Engineer: How does a small helical binder grip a surface that mixes greasy side chains, charges and exposed backbone? The target is an intradiol ring-cleavage dioxygenase domain-containing protein from an Acidobacteriota bacterium.

Target: MMTRIAFLALLLIPTLTYASPSRMKIAADNEPGQRIVITGHVFGVDGKPRSLVMYAYHTDAQGLYNRDAKGVARLHGTLVSGADGFYEIDTIKPAPYPNRNIPAHIHVHLRWDGKDQEEEIRFEGKGASICHLIENRCTVDFRLRRN

Starting minibinder, 69 residues: MSKEKIATAVAKNLIASDKKKGYKPPPKKDVEKLVKIVLKQLNKGNDAKLFFSPPEEFKKIMEKYKKKK

Computed backbone of the complex, before any changes:
Amino acid sequence: MMTRIAFLALLLIPTLTYASPSRMKIAADNEPGQRIVITGHVFGVDGKPRSLVMYAYHTDAQGLYNRDAKGVARLHGTLVSGADGFYEIDTIKPAPYPNRNIPAHIHVHLRWDGKDQEEEIRFEGKGASICHLIENRCTVDFRLRRN
Amino acid sequence: MSKEKIATAVAKNLIASDKKKGYKPPPKKDVEKLVKIVLKQLNKGNDAKLFFSPPEEFKKIMEKYKKKK
Repeated sequence: MMTRIAFLALLLIPTLTYASPSRMKIAADNEPGQRIVITGHVFGVDGKPRSLVMYAYHTDAQGLYNRDAKGVARLHGTLVSGADGFYEIDTIKPAPYPNRNIPAHIHVHLRWDGKDQEEEIRFEGKGASICHLIENRCTVDFRLRRN
Repeated sequence: MSKEKIATAVAKNLIASDKKKGYKPPPKKDVEKLVKIVLKQLNKGNDAKLFFSPPEEFKKIMEKYKKKK
């Protein structure tokens, strides 16, 4: 009676973690609030993907910016979108301002060639910049405007 | 690293803004200094300040390339 001996080879796939300039973590892992990931692509006026500087900032889970002495919101970050236009923001869902009828939002600045385009990611309503969260993830694309 | 690429893109955008104001493009050696200045500010968390009011150190280097008239 021949017994087959099967060796289970455990394949260890090394995990390579690279810092990416197209990804940013605005809120540290211990920041109170609902963790979310926003991804998307940036396109030029011609519809082609663009690599550019993105600066974003938003309120904390209590709707406060907690600005420092220089006026900088505590929850902020800077990235450079990829050659394919890709970007990722890892943060918390900001709360609306207390005592105001203004929906929760993220301020976004798109910067290229010495220009600045202001955008706003919202979490409700209609329009191109609406983050519709599904399992704490959404996709928001940006298109550069003619100047 | 990731911050070095960001600093390069930010510095180039600030130079592009000055070019629109009539500055000559700085040579590579000074671009490298400008990138280091931006990187130092990013490491301090001074992102917003960079976009609206470049550091004095940055402006001093760019003064060399300001066109007269």

Analyst: The structures and binding outcomes here are all computed, with no experiments behind them. Each design is compared with the baseline, the best so far.

Engineer: What happens to binding with binder edits A9G and F51N?

Analyst: It is predicted to fall. In the binder's first helix, Gly9 loses alanine's contact with target Val80. In its third helix, Asn51 hydrogen-bonds to target Thr78 and Arg111 but gives up phenylalanine's packing against Val53 and Thr78. The new bonds apparently cannot repay the lost packing.

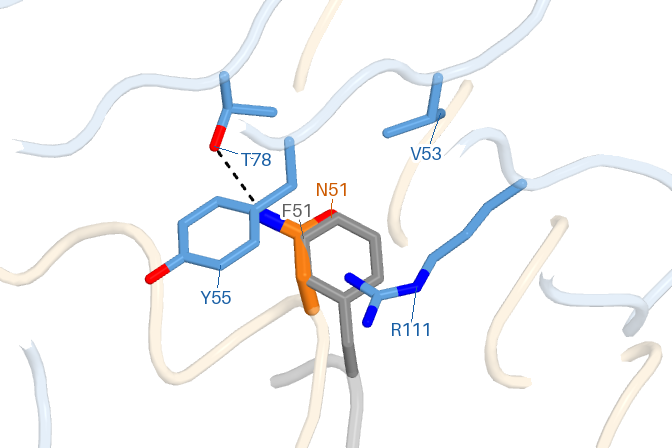
F51N beside target Val53, Tyr55, Thr78 and Arg111, with the old side chain gray, the new orange and target residues blue. These views use one predicted model apiece and draw its polar contacts as dashes; the description keeps to bonds found in a majority of the models.

Engineer: Should I prioritize S2V with F51L?

Analyst: Yes, predicted binding rises, and both carry forward. Val2 trades serine's hydrogen bond for packing along target Ala19, Ser20 and Pro21. Leu51 touches less than phenylalanine did, but keeps target Tyr55 and bonds to Arg111 through its own backbone. Either edit could be responsible.

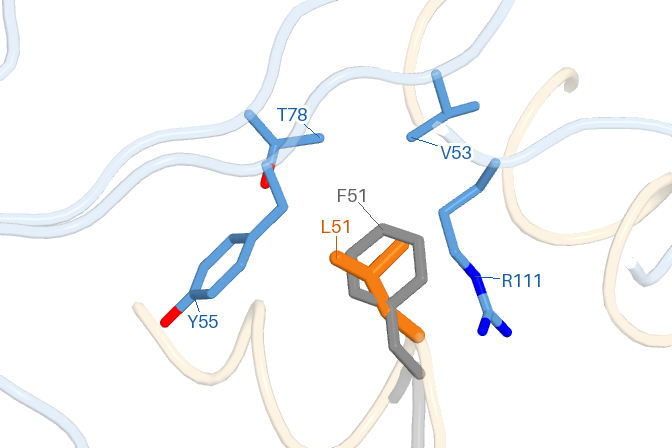
F51L beside target Val53, Tyr55, Thr78 and Arg111.

Engineer: Is V10I with A48F an upgrade?

Analyst: Yes, a predicted upgrade, and the new baseline. Ile10 still rests on target Val53, while Phe48 lies against target Tyr55, where alanine touched both Tyr55 and Val72. Neither gains a partner, though larger nonpolar side chains may bury more surface.

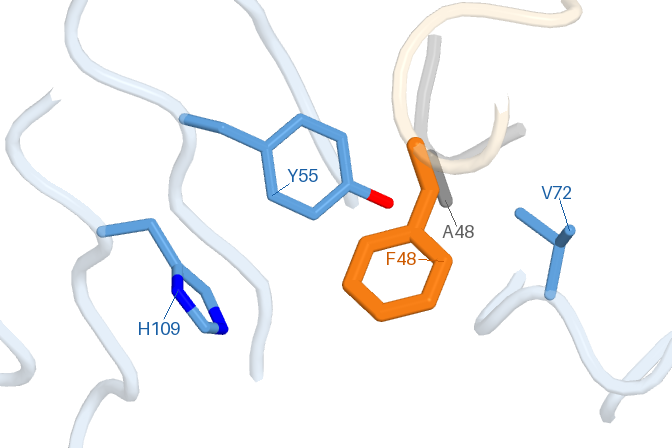
A48F beside target Tyr55, Val72 and His109.

Engineer: What happens with K3L, K20N and V38A?

Analyst: Modelled binding goes up, so all three stay. Asn20 keeps the hydrogen bond to target Asp113's backbone while removing a positive charge near target Lys115, plausibly easing repulsion. Leu3 now grazes target Tyr18, and binder position 38, in the second helix, has no steady contact either way.

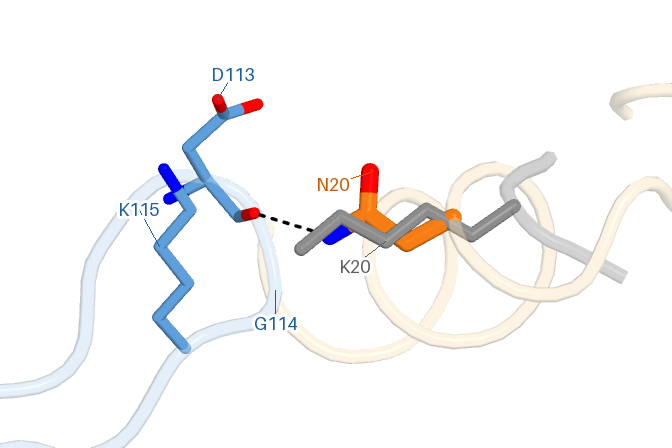
K20N beside target Asp113, Gly114 and Lys115.

Engineer: Should I prioritize I15V, D47E and L51F?

Analyst: No, predicted binding falls sharply. The longer Glu47 loses aspartate's hydrogen bonds to target His76 and Thr78, a plausible cost. Phe51 adds packing against target Val53 and Thr78 but loses its backbone bond to Arg111. Binder position 15 stays out of contact.

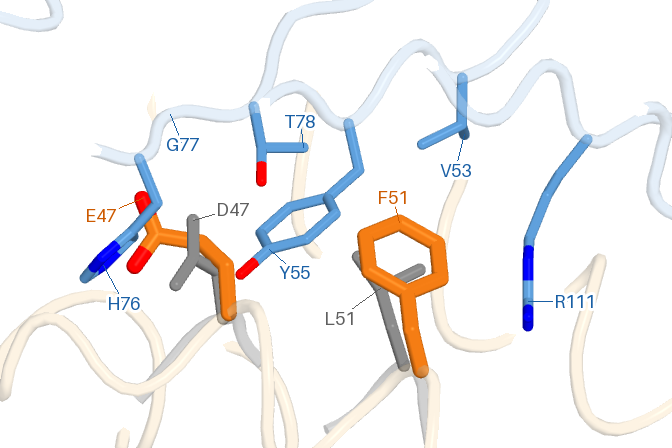
L51F and D47E beside target Val53, Tyr55, His76, Thr78 and Arg111.

Engineer: Are V2T, N20K and F48A an upgrade?

Analyst: No, a large predicted downgrade. Thr2 bonds to target Ala19's backbone but sheds contact with Tyr18 and Ser20. Lys20 loses the bond to target Asp113 and returns positive charge near Lys115. Ala48 keeps the ring's partners, though it presumably covers them less.

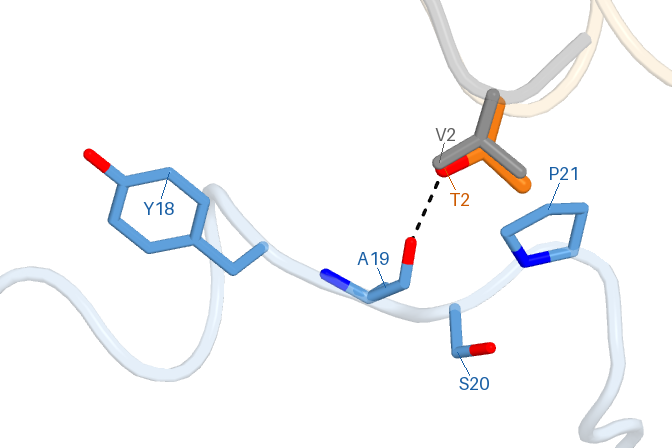
V2T beside target Tyr18, Ala19, Ser20 and Pro21.

Engineer: What happens with F48M and L51R?

Analyst: Expected binding drops steeply. The binder cannot be placed reliably, so there are no new contacts to interpret. Phe48 and Leu51 both cover target Tyr55 in the baseline; removing the ring and putting a positive charge near target Arg111 may spoil that patch.

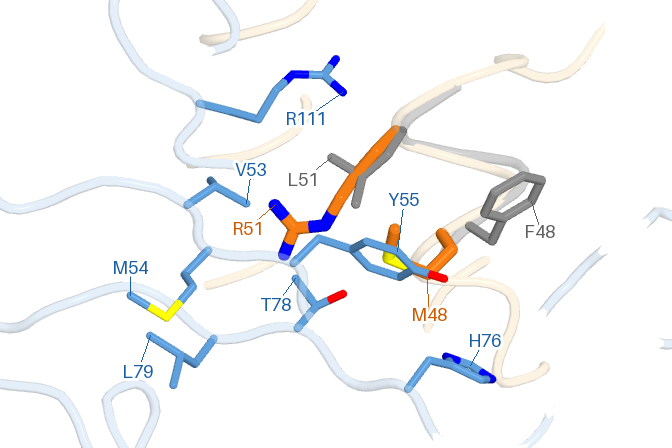
L51R and F48M overlaid on the baseline pose, beside target Val53, Tyr55, Thr78 and Arg111.

Engineer: Should I prioritize L3E with I10R?

Analyst: No, predicted binding is far weaker, with no trustworthy bound arrangement. Leu3 only brushes target Tyr18 in the baseline, whereas Ile10 sits against target Val53. I suspect arginine suits that nonpolar spot poorly, but the edits are not separated.

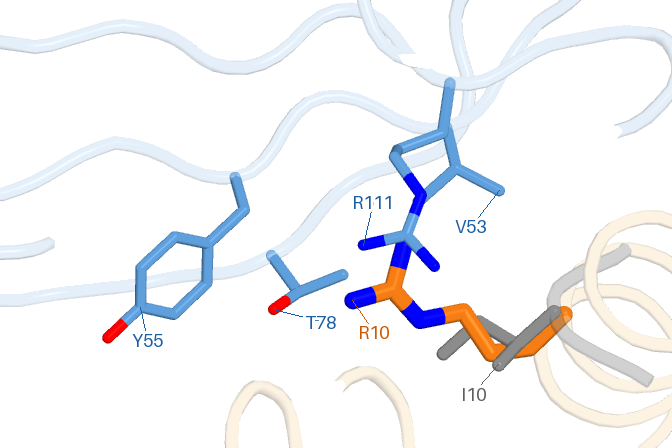
I10R overlaid on the baseline pose, beside target Val53, Tyr55, Thr78 and Arg111.

Engineer: Is N20H with F52E an upgrade?

Analyst: No, a major computed downgrade. His20 loses the bond to target Asp113. Glu52 swaps phenylalanine's packing against target Tyr55 and His109 for a salt bridge with Arg111, but also lies near the negative Asp116, which may offset the attraction.

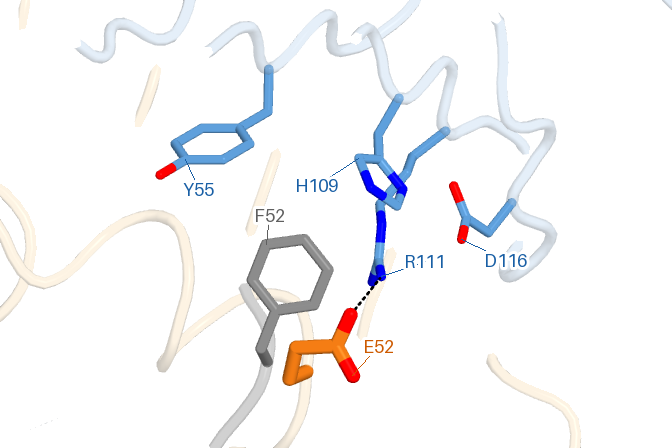
F52E beside target Tyr55, His109, Arg111 and Asp116.

Engineer: What happens with V2D, L3M and K5E?

Analyst: Binding is expected to go down. Asp2 and Met3 both lose touch with target Tyr18, while Glu5 meets target Pro21 as lysine did. Two carboxylates may be poor company for proline's nonpolar ring.

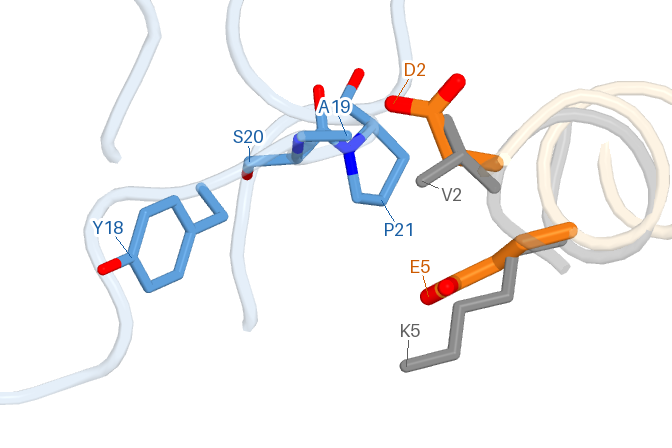
V2D and K5E beside target Tyr18, Ala19, Ser20 and Pro21.

Engineer: Does A9M with F52Y deserve priority?

Analyst: No, modelled binding falls. Met9 contacts target Val80, just as alanine does. Tyr52 gains hydrogen bonds to target His109 and Asp116 but leaves Tyr55. That lost aromatic contact, or methionine's bulk, may outweigh them.

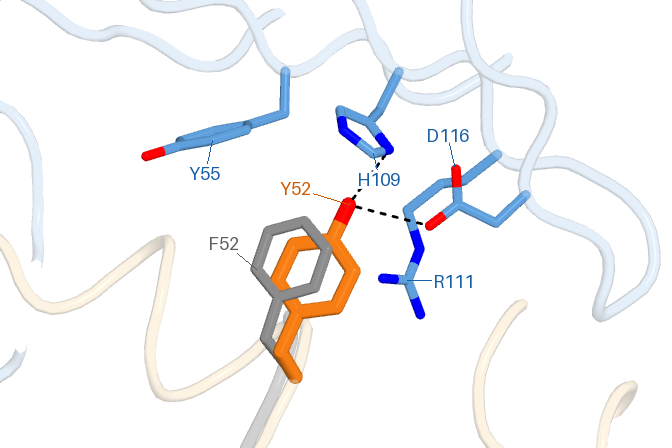
F52Y beside target Tyr55, His109, Arg111 and Asp116.

Engineer: Are N13A, A16I and F48Y an upgrade?

Analyst: No, a predicted downgrade. Binder Asn13 hydrogen-bonds to the backbone of target Trp112, Asp113 and Gly114, whereas alanine merely skims Gly114. Ile16 and Tyr48 keep their predecessors' partners, so the missing amide is the likeliest cause.

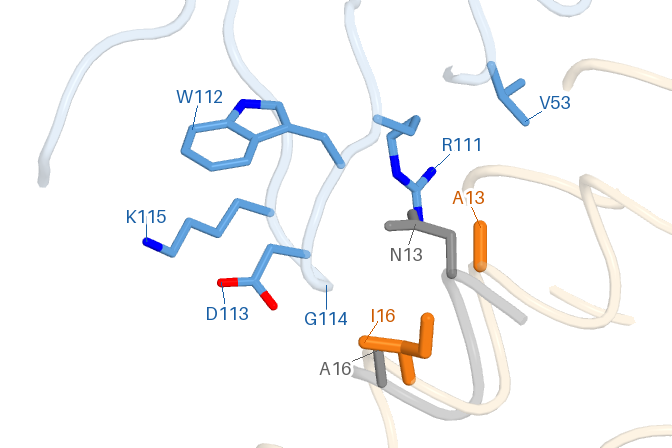
N13A and A16I beside target Arg111, Trp112, Asp113 and Gly114.

Engineer: What happens with S17D and L51F?

Analyst: Predicted binding goes far down. Asp17 exchanges serine's contact with target Gly114 for a salt bridge to Arg111, and Phe51 again gains packing but loses its backbone bond. Binder Asn13 now bonds to target Arg111 and releases the backbone from Trp112 to Gly114, probably a costly trade.

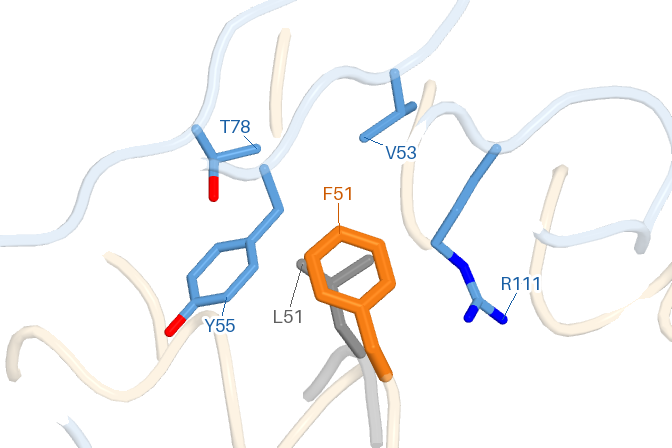
L51F beside target Val53, Tyr55, Thr78 and Arg111.

Engineer: Should I prioritize K5E, A9Y and G45H?

Analyst: No, computed binding falls heavily, and no dependable pose shows why. In the baseline, Lys5 meets target Pro21, Ala9 meets target Val80, and Gly45, in a binder loop, grazes target His76. Rings replacing those two small residues might crowd the interface.

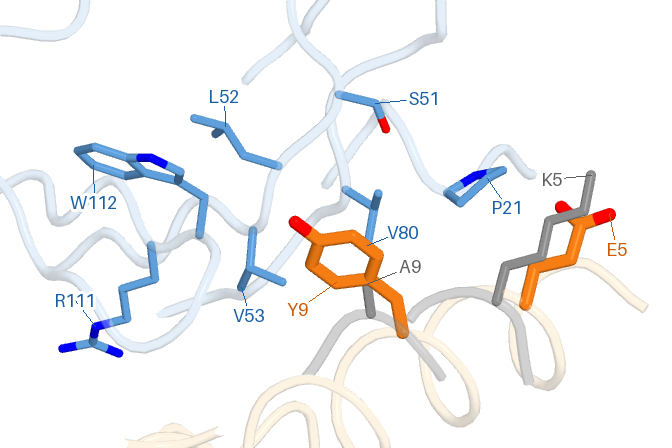
A9Y and K5E beside target Pro21, Val53 and Val80.

Engineer: Are E4K, K5I and K19L an upgrade?

Analyst: Yes, a predicted upgrade, and all join the baseline. Ile5 keeps lysine's contact with target Pro21 and may be a better nonpolar match. Binder positions 4 and 19 make no steady contact before or after, and Ile6 loses target Pro21, so contacts alone do not explain the gain.

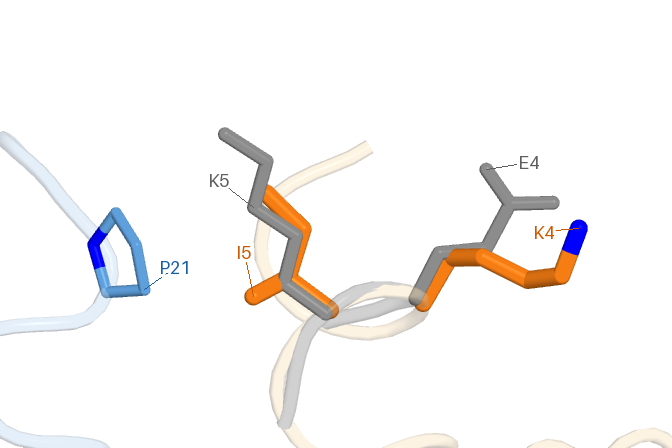
K5I and E4K with target Pro21.

Engineer: What happens with N13Q, S17T and D47Q?

Analyst: Modelled binding declines. Gln13 preserves asparagine's contacts, and Thr17 adds a bond to target Gly114's backbone. Gln47 keeps its packing but loses aspartate's hydrogen bond to target Thr78, as glutamate did, suggesting that the shorter side chain fits better.

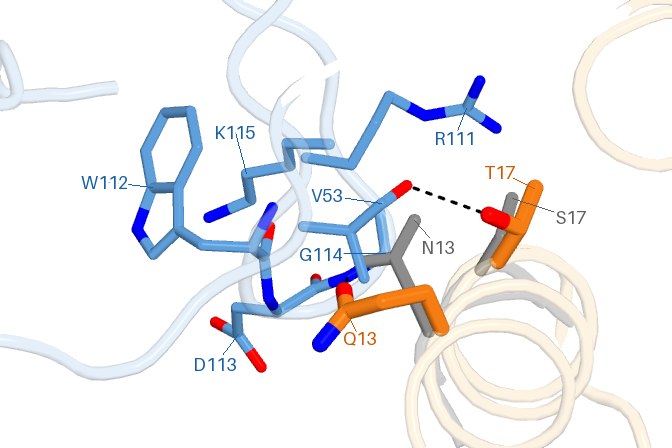
N13Q and S17T beside target Arg111, Trp112, Asp113 and Gly114.

Engineer: Should I prioritize L14F with L51V?

Analyst: No, expected binding falls. Phe14, like leucine, hardly reaches target Arg111. Val51 keeps its backbone bond and target Tyr55, but shifts its other packing from Arg111 to Val53 and Thr78. Binder Asn13 also trades its bonds to target Trp112 and Gly114 for one to Arg111's backbone, which may contribute.

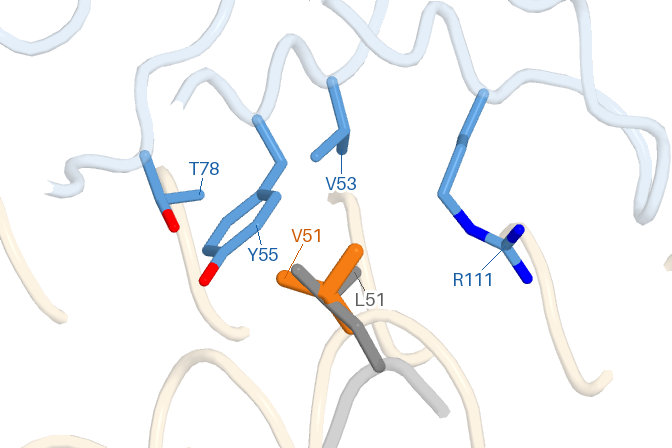
L51V beside target Val53, Tyr55, Thr78 and Arg111.

Engineer: Are A16V, F48L and L51V an upgrade?

Analyst: No, a severe predicted downgrade, leaving the binder's placement uncertain. The baseline sets Ala16 against target Asp113, and Phe48 and Leu51 against target Tyr55. All three replacements are nonpolar, so shape probably matters too.

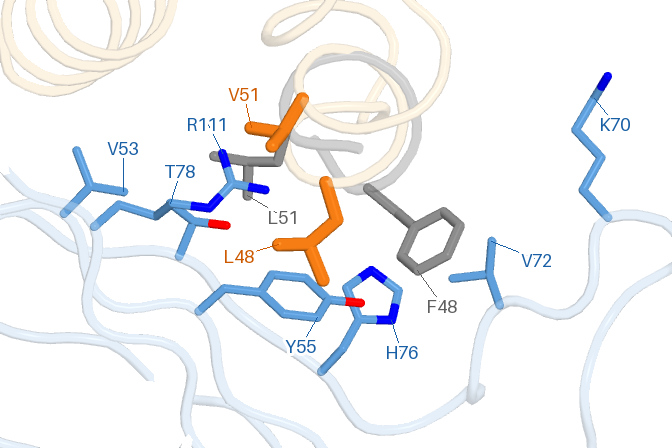
L51V and F48L overlaid on the baseline pose, beside target Val53, Tyr55, Val72 and Arg111.

Engineer: Which design comes out best?

Analyst: The one carrying S2V, K3L, E4K, K5I, V10I, K19L, K20N, V38A, A48F and F51L. It is predicted to bind far better than the start, with a confidently modelled interface.

Sequence: MVLKIIATAIAKNLIASDLNKGYKPPPKKDVEKLVKIALKQLNKGNDFKLLFSPPEEFKKIMEKYKKKK

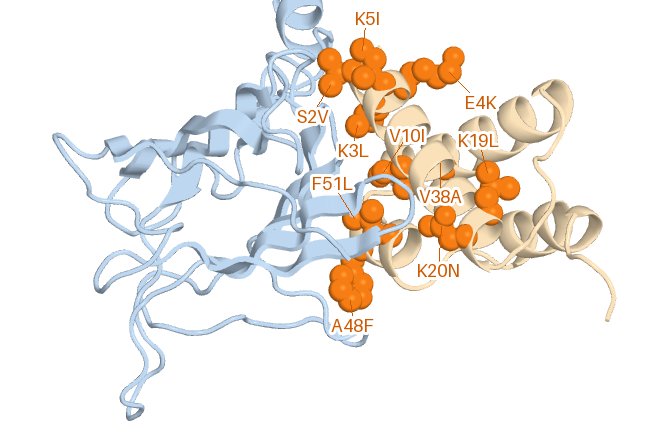
The final complex, with the target pale blue, the binder pale orange and side chains differing from the start as orange spheres.

Engineer: So what does this target want from a binder?

Analyst: Edits come in groups, so individual preferences are inferences. On the binder's first helix, the predictions favor nonpolar Val2 and Ile5 at target Pro21, Ile6 and a small Ala9 at target Val80, and Ile10 at target Val53. Further along, they favor neutral amides: Asn13 bonding to the target backbone from Trp112 to Gly114, and Asn20 to that of Asp113.

On the third helix, they favor Phe48, Leu51 and Phe52 around target Tyr55, with a short Asp47 bonding to target Thr78.

They disfavor charges at binder positions 2, 10, 17, 20, 51 and 52, resizing Ala9, lengthening Asp47 and reshaping the cluster around target Tyr55. Both designs that gain a salt bridge to target Arg111 lose packing or backbone bonds, and both are predicted to bind far worse.